# Side-chain swaps in a minibinder against a fungal SWIM-type domain-containing protein

The surface this binder covers is mostly strand, with aromatic and aliphatic side chains bordered by polar and charged ones. It belongs to a SWIM-type domain-containing protein from Agaricomycetes, and the 73-residue minibinder meets it with two helices and their connecting loop.

Target sequence: MCWQECCGNQHRGCPHFVVLYYSGERYDCNSPNCGVSAAHTHTARNCPCPKQYRDRRRVLNIIQEPCDACKEAAFAARVRRR

Starting binder: SAVIREVRRILAYMAQNPYSPRQKYYLVEYMIRQLRNMRPSGDDRREARRLLRILRRMQREARRALRRMHHHH

Here is the predicted structure of the unmutated complex.
Amino acid sequence: MCWQECCGNQHRGCPHFVVLYYSGERYDCNSPNCGVSAAHTHTARNCPCPKQYRDRRRVLNIIQEPCDACKEAAFAARVRRR
Amino acid sequence: SAVIREVRRILAYMAQNPYSPRQKYYLVEYMIRQLRNMRPSGDDRREARRLLRILRRMQREARRALRRMHHHH
Repeated sequence: MCWQECCGNQHRGCPHFVVLYYSGERYDCNSPNCGVSAAHTHTARNCPCPKQYRDRRRVLNIIQEPCDACKEAAFAARVRRR
Repeated sequence: SAVIREVRRILAYMAQNPYSPRQKYYLVEYMIRQLRNMRPSGDDRREARRLLRILRRMQREARRALRRMHHHH
């Protein structure tokens, strides 16, 4: 399966990696059955070959706090306990 | 240079995609760090200086937006 580089933040206050942008760096698996590979030559309009990359992470920043989603969830949980 | 190309790519991506003030802040901080750590020569020095001016303005805007979010909590 082909993959592409996703760039973002690795959090330490939660286990999450938050994507900020995609760099355009890619790995070609060279499979004729992968729709994003250069080896793919199928021209049918309804070709069933997958047309998605797997993400490969690149860490831009290490953040000691939880991500925004985790912070929002923790806040909501405190409000709901009332 | 590779740094300048990356910075230009990130800026183009940000123009086409919505970001929260905190996400903008993280991207801008990263780009400033990359430009400050490069050792430019010739035309790259001029372009790096131009990009830094743009990014410092964006940094101020993101910092202001983050301060407003904190004051609402």

The structures and binding effects here are all computed, so treat them as plausible estimates that nobody has measured. Each variant is built on, and compared with, the current lead, meaning the best design so far. Residues belong to the binder unless identified as the target's.

## Histidine in place of Arg9, leucine in place of Tyr25, tryptophan in place of Tyr30

This variant is predicted to destabilize the complex severely. In the starting design, Arg9 on the first helix hydrogen-bonds to the backbone of target Ser23, and Tyr30 on the second to target Arg58. Tyr25 has no consistent contact. The variant finds no reliable binding position, so the responsible swap is unclear.

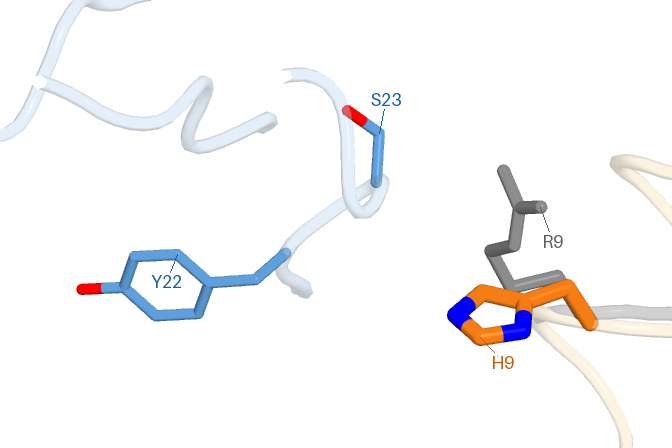
Histidine in place of Arg9, overlaid on the earlier pose near target Tyr22 and Ser23, with the old side chain gray, the new one orange and target residues blue. Only one of the repeated predictions is pictured each time, with dashes for its possible hydrogen bonds; the description keeps to bonds found in a majority of the models.

## Leucine in place of Ile10, isoleucine in place of Arg22, asparagine in place of Tyr30

These swaps are expected to hurt badly, leaving no dependable pose. Ile10 rests against target Tyr21, Arg22 forms a salt bridge with target Asp68, and Tyr30 lies on target Leu60. Losing a charge pair and an aromatic ring together could explain the result.

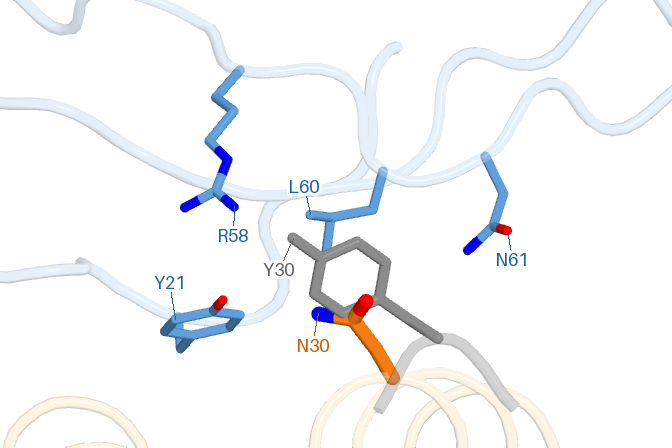
Asparagine in place of Tyr30, with target Tyr21, Arg58, Leu60 and Asn61.

## Histidine in place of Arg9, histidine in place of Tyr19, threonine in place of Tyr26

The combination is predicted to stabilize the complex and becomes the current lead. His9 lies against target Tyr21 and Ser23, and its hydrogen bond goes to the backbone of target Tyr22 instead of Ser23. In the loop, His19 preserves tyrosine's packing and backbone hydrogen bond with target Leu20.

On the second helix, Thr26 trades tyrosine's packing against target Asn9 and Ile63 for a hydrogen bond to that asparagine. Compact polar side chains may suit these spots, though no swap can take individual credit.

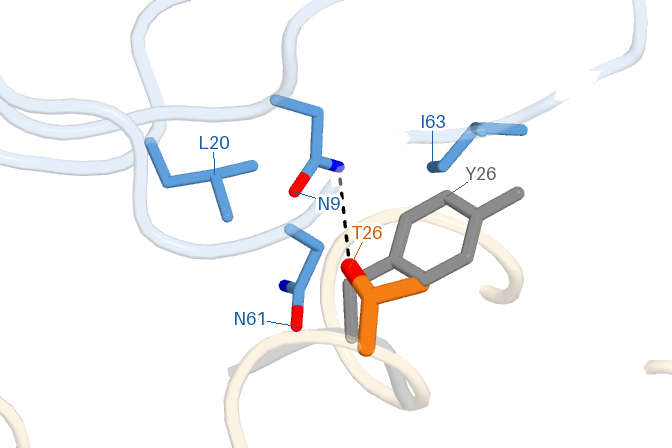
Threonine in place of Tyr26, with target Asn9, Leu20, Asn61 and Ile63.

## Glutamine in place of Tyr13, leucine in place of Gln23, serine in place of Thr26

A large destabilization is predicted, with no convincing placement of the binder. In the current lead, Tyr13 lies across target Tyr21 and Tyr22, and Gln23 against target Leu20. Serine retains a hydroxyl that might reach target Asn9, so the lost ring or Gln23's amide may matter more.

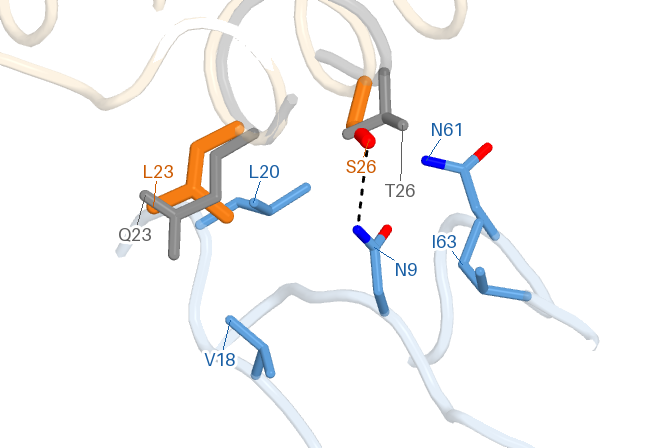
Serine in place of Thr26 and leucine in place of Gln23, with target Asn9, Val18, Leu20, Asn61 and Ile63.

## Tryptophan in place of Tyr30

This swap is expected to help, and it joins the current lead. Tyrosine hydrogen-bonds to target Arg58 and touches target Leu60, whereas tryptophan gives up that bond and lies against both. Its broader ring probably covers their hydrocarbon portions better.

His9 and Trp30 both appeared in the first variant. That casts suspicion on its leucine at position 25, although positions 19 and 26 also differ.

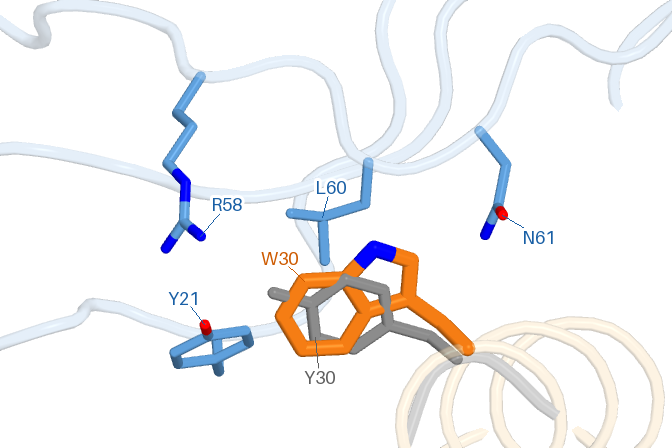
Tryptophan in place of Tyr30, with target Tyr21, Arg58, Leu60 and Asn61.

## Histidine in place of Tyr13, glutamate in place of Ser20, phenylalanine in place of Arg33

Together these are expected to hurt greatly, and no reliable pose emerges. Histidine offers target Tyr21 and Tyr22 a smaller ring. Ser20, in the loop, only grazes target Asp68, which might repel a glutamate. Phenylalanine cannot reproduce the hydrogen bond from Arg33, on the second helix, to target Asn61.

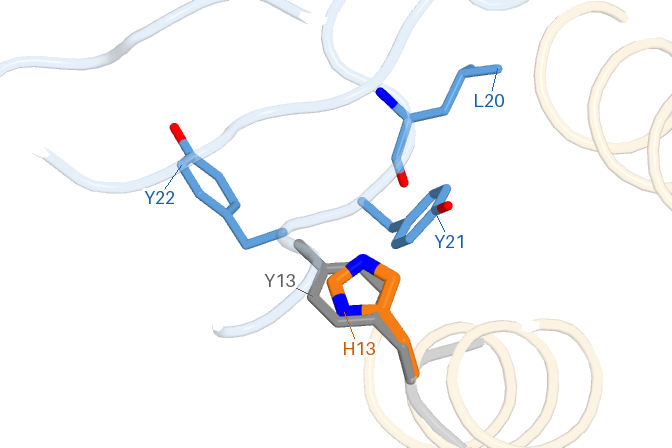
Histidine in place of Tyr13, overlaid on the earlier pose with target Leu20, Tyr21 and Tyr22.

## Alanine in place of Leu27

On its own, this swap is predicted to destabilize the complex sharply. Leu27 extends from the second helix onto target Leu20 and Tyr21. Alanine yields no trustworthy pose, presumably because a methyl group cannot fill that hydrophobic space.

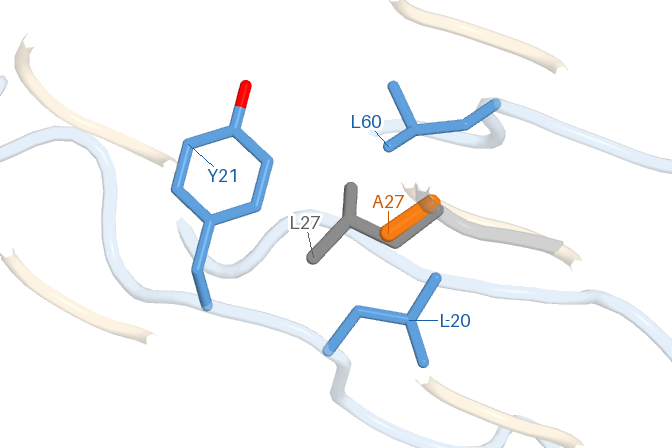
Alanine in place of Leu27, overlaid on the earlier pose with target Leu20, Tyr21 and Leu60.

## Leucine in place of Glu6, valine in place of Leu27, glutamate in place of Arg33

The prediction is a much less stable complex with no settled arrangement. Glu6, on the first helix, hydrogen-bonds to target Tyr21 and pairs with target Arg58, and leucine can do neither. Valine has less reach toward target Leu20, while glutamate reverses the charge beside target Asn61. Any of these could contribute.

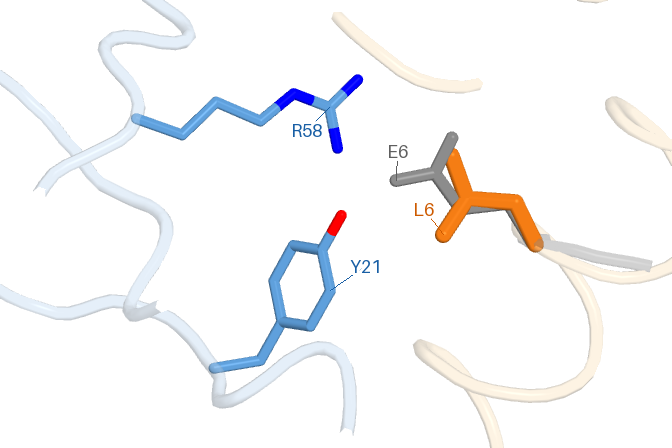
Leucine in place of Glu6, overlaid on the earlier pose with target Tyr21 and Arg58.

## Alanine in place of Gln23

Trimming this side chain is expected to hurt considerably. In the current lead, Gln23 reaches from the second helix to target Val18 and Leu20, while alanine merely brushes Leu20. Though polar, glutamine seems to serve here by covering a nonpolar patch.

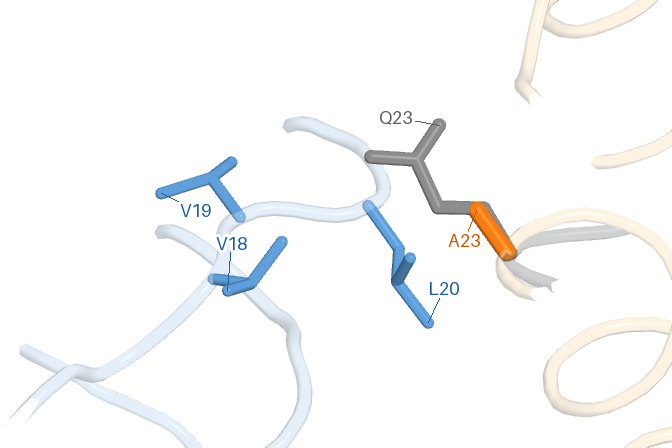
Alanine in place of Gln23, with target Val18, Val19 and Leu20.

## Phenylalanine in place of Tyr13, Arg22 and Leu27

These swaps are predicted to destabilize the complex substantially. Phe13 keeps target Tyr21 but loses Tyr22, and Phe22 leaves target Asp68 for Ile63. Phe27 adds target Leu60 to leucine's contacts. The binder shifts, and His9 loses its hydrogen bond to the target's Tyr22 backbone, so the new packing may come at the expense of the overall fit.

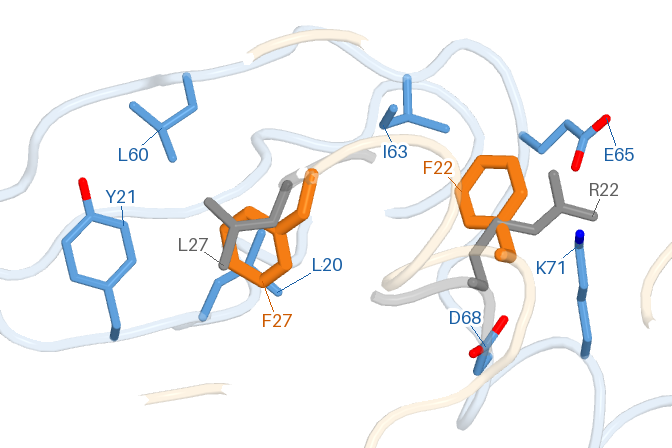
Phenylalanine in place of Leu27 and Arg22, with target Leu20, Tyr21, Leu60, Ile63, Glu65, Asp68 and Lys71.

## Histidine in place of Arg22

Expect this swap to hurt badly, as the binder has no reliable pose. In the current lead, Arg22 on the second helix rests against target Asp68, close to the like charge of target Lys71. Histidine is shorter and mostly neutral, which suggests that arginine's reach or charge outweighs any repulsion.

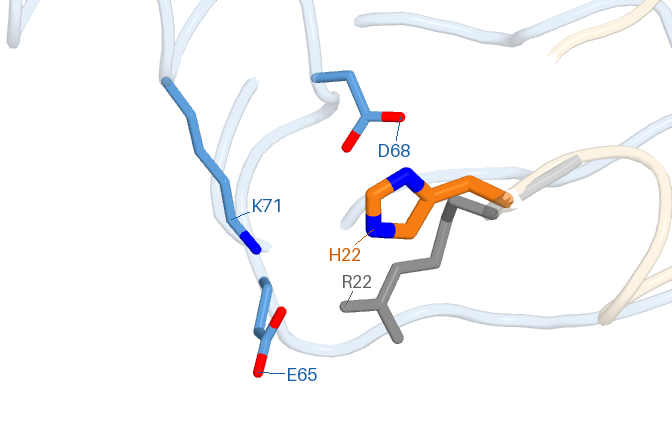
Histidine in place of Arg22, overlaid on the earlier pose with target Glu65, Asp68 and Lys71.

## Glutamine in place of Glu6, aspartate in place of Tyr13, lysine in place of Gln23

The complex is predicted to be strongly destabilized, and its geometry becomes uncertain. Glutamine cannot form the salt bridge with target Arg58. The other swaps would put charges against the target's tyrosine pair and its Val18 and Leu20, where shedding water is probably costly.

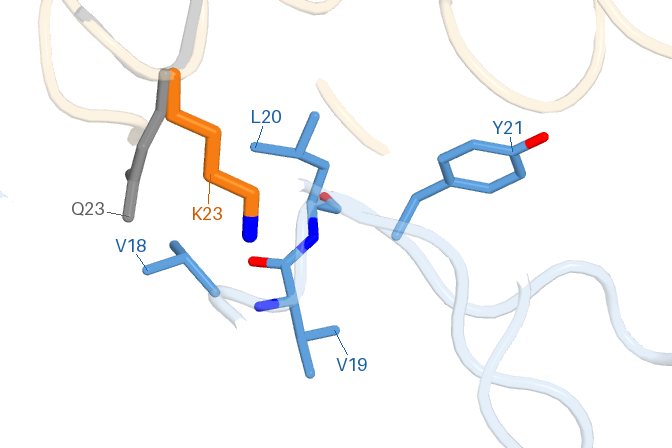
Lysine in place of Gln23, overlaid on the earlier pose with target Val18, Val19, Leu20 and Tyr21.

## Lysine in place of Ile10, isoleucine in place of Ser20, tyrosine in place of Arg22

This set is expected to hurt a great deal, with no credible pose. Lysine puts a charge where Ile10 meets target Tyr21, and the other swaps bring uncharged bulk toward target Asp68. Losing Arg22 might be enough, given the result with histidine.

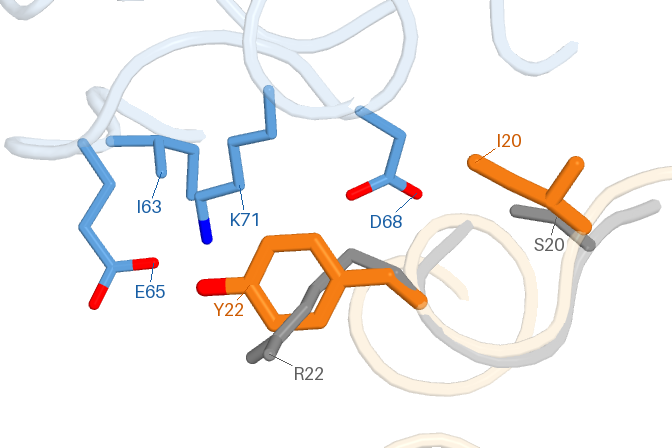
Tyrosine in place of Arg22 and isoleucine in place of Ser20, overlaid on the earlier pose with target Ile63, Glu65, Asp68 and Lys71.

## Lysine in place of Leu27

Lysine is predicted to destabilize the complex severely, leaving the binder's position unresolved. It has the length to reach target Leu20 and Tyr21, but its charged tip and unbranched chain probably match that hydrophobic surface poorly.

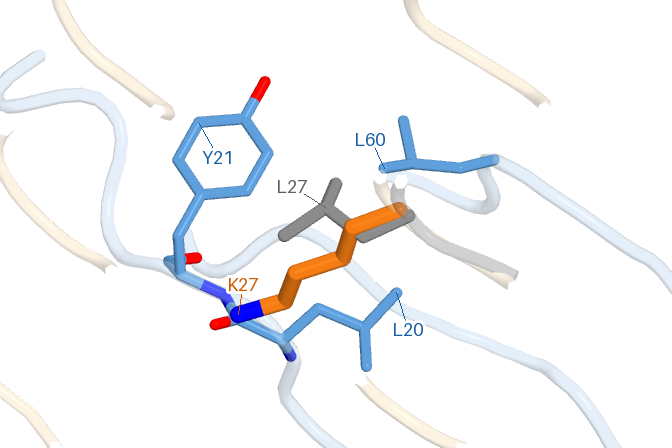
Lysine in place of Leu27, overlaid on the earlier pose with target Leu20, Tyr21 and Leu60.

## Glycine in place of Glu6, glutamine in place of Tyr13, tryptophan in place of Leu27

Heavy destabilization is predicted, without a dependable pose. All three original residues touch target Tyr21. Glycine removes a hydrogen bond to it and may loosen the helix, glutamine removes ring packing, and tryptophan may be too bulky for leucine's space.

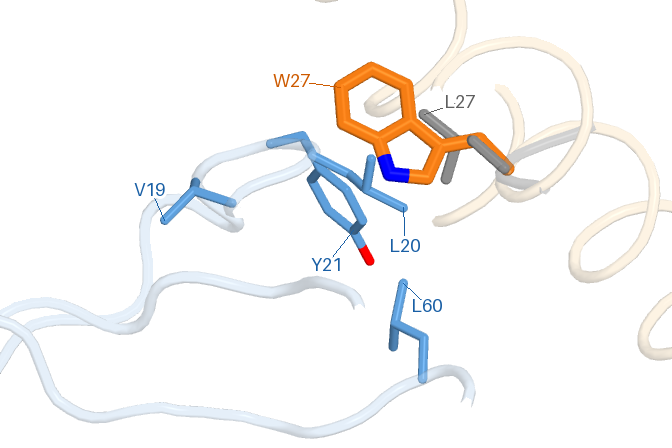
Tryptophan in place of Leu27, overlaid on the earlier pose with target Val19, Leu20, Tyr21 and Leu60.

## Leucine in place of Ile10, tryptophan in place of Tyr13, glycine in place of Leu27

These swaps are expected to hurt greatly, and no clear pose results. Each reshapes the packing around target Tyr21. Glycine removes even more than alanine did at position 27, so the outcome says little about the other two.

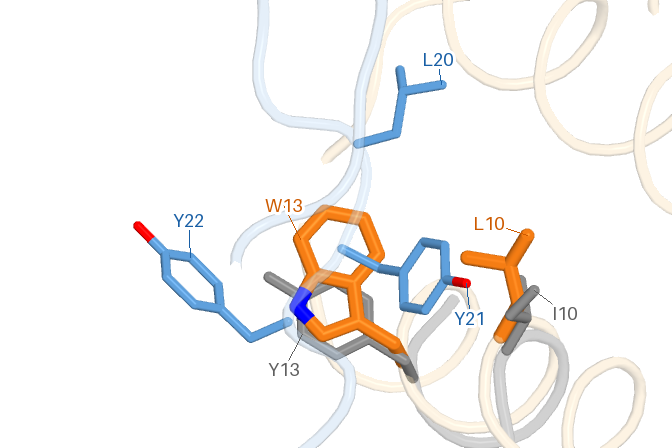
Tryptophan in place of Tyr13 and leucine in place of Ile10, overlaid on the earlier pose with target Leu20, Tyr21 and Tyr22.

## What this target wants from a binder

The best design carries His9, His19, Thr26 and Trp30. It has a confidently modelled interface and is predicted to form a much more stable complex than the starting binder.

Final binder: SAVIREVRHILAYMAQNPHSPRQKYTLVEWMIRQLRNMRPSGDDRREARRLLRILRRMQREARRALRRMHHHH

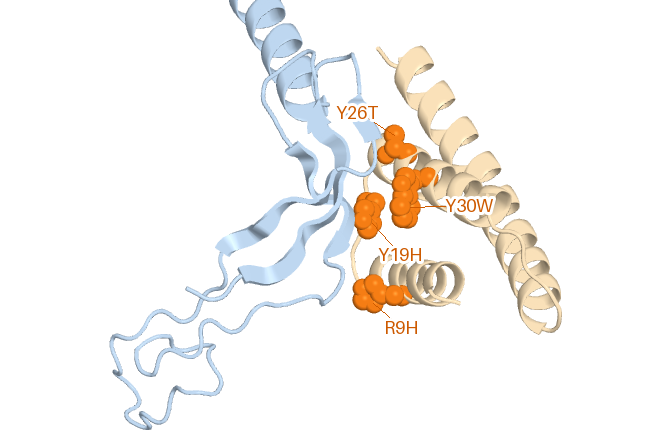
The final complex, with the target pale blue, the binder pale orange and side chains that differ from the start as orange spheres.

The predictions favor close-fitting cover over target Leu20 and Tyr21. Single swaps support leucine at 27 for that patch, glutamine at 23 over target Val18 and Leu20, tryptophan at 30 against target Arg58 and Leu60, and arginine at 22 beside target Asp68.

The remaining positions were changed only in groups, so their roles are less certain. Ile10 and Tyr13 supply hydrophobic packing on target Tyr21, and Glu6 pairs with target Arg58. His9 and His19 hydrogen-bond to the target's backbone, while Thr26 and Arg33 provide polar partners for target Asn9 and Asn61.

The predictions argue against shrinking Gln23 or Leu27, putting a charge at 27, replacing Arg22, or adding several rings at once in ways that shift the binder.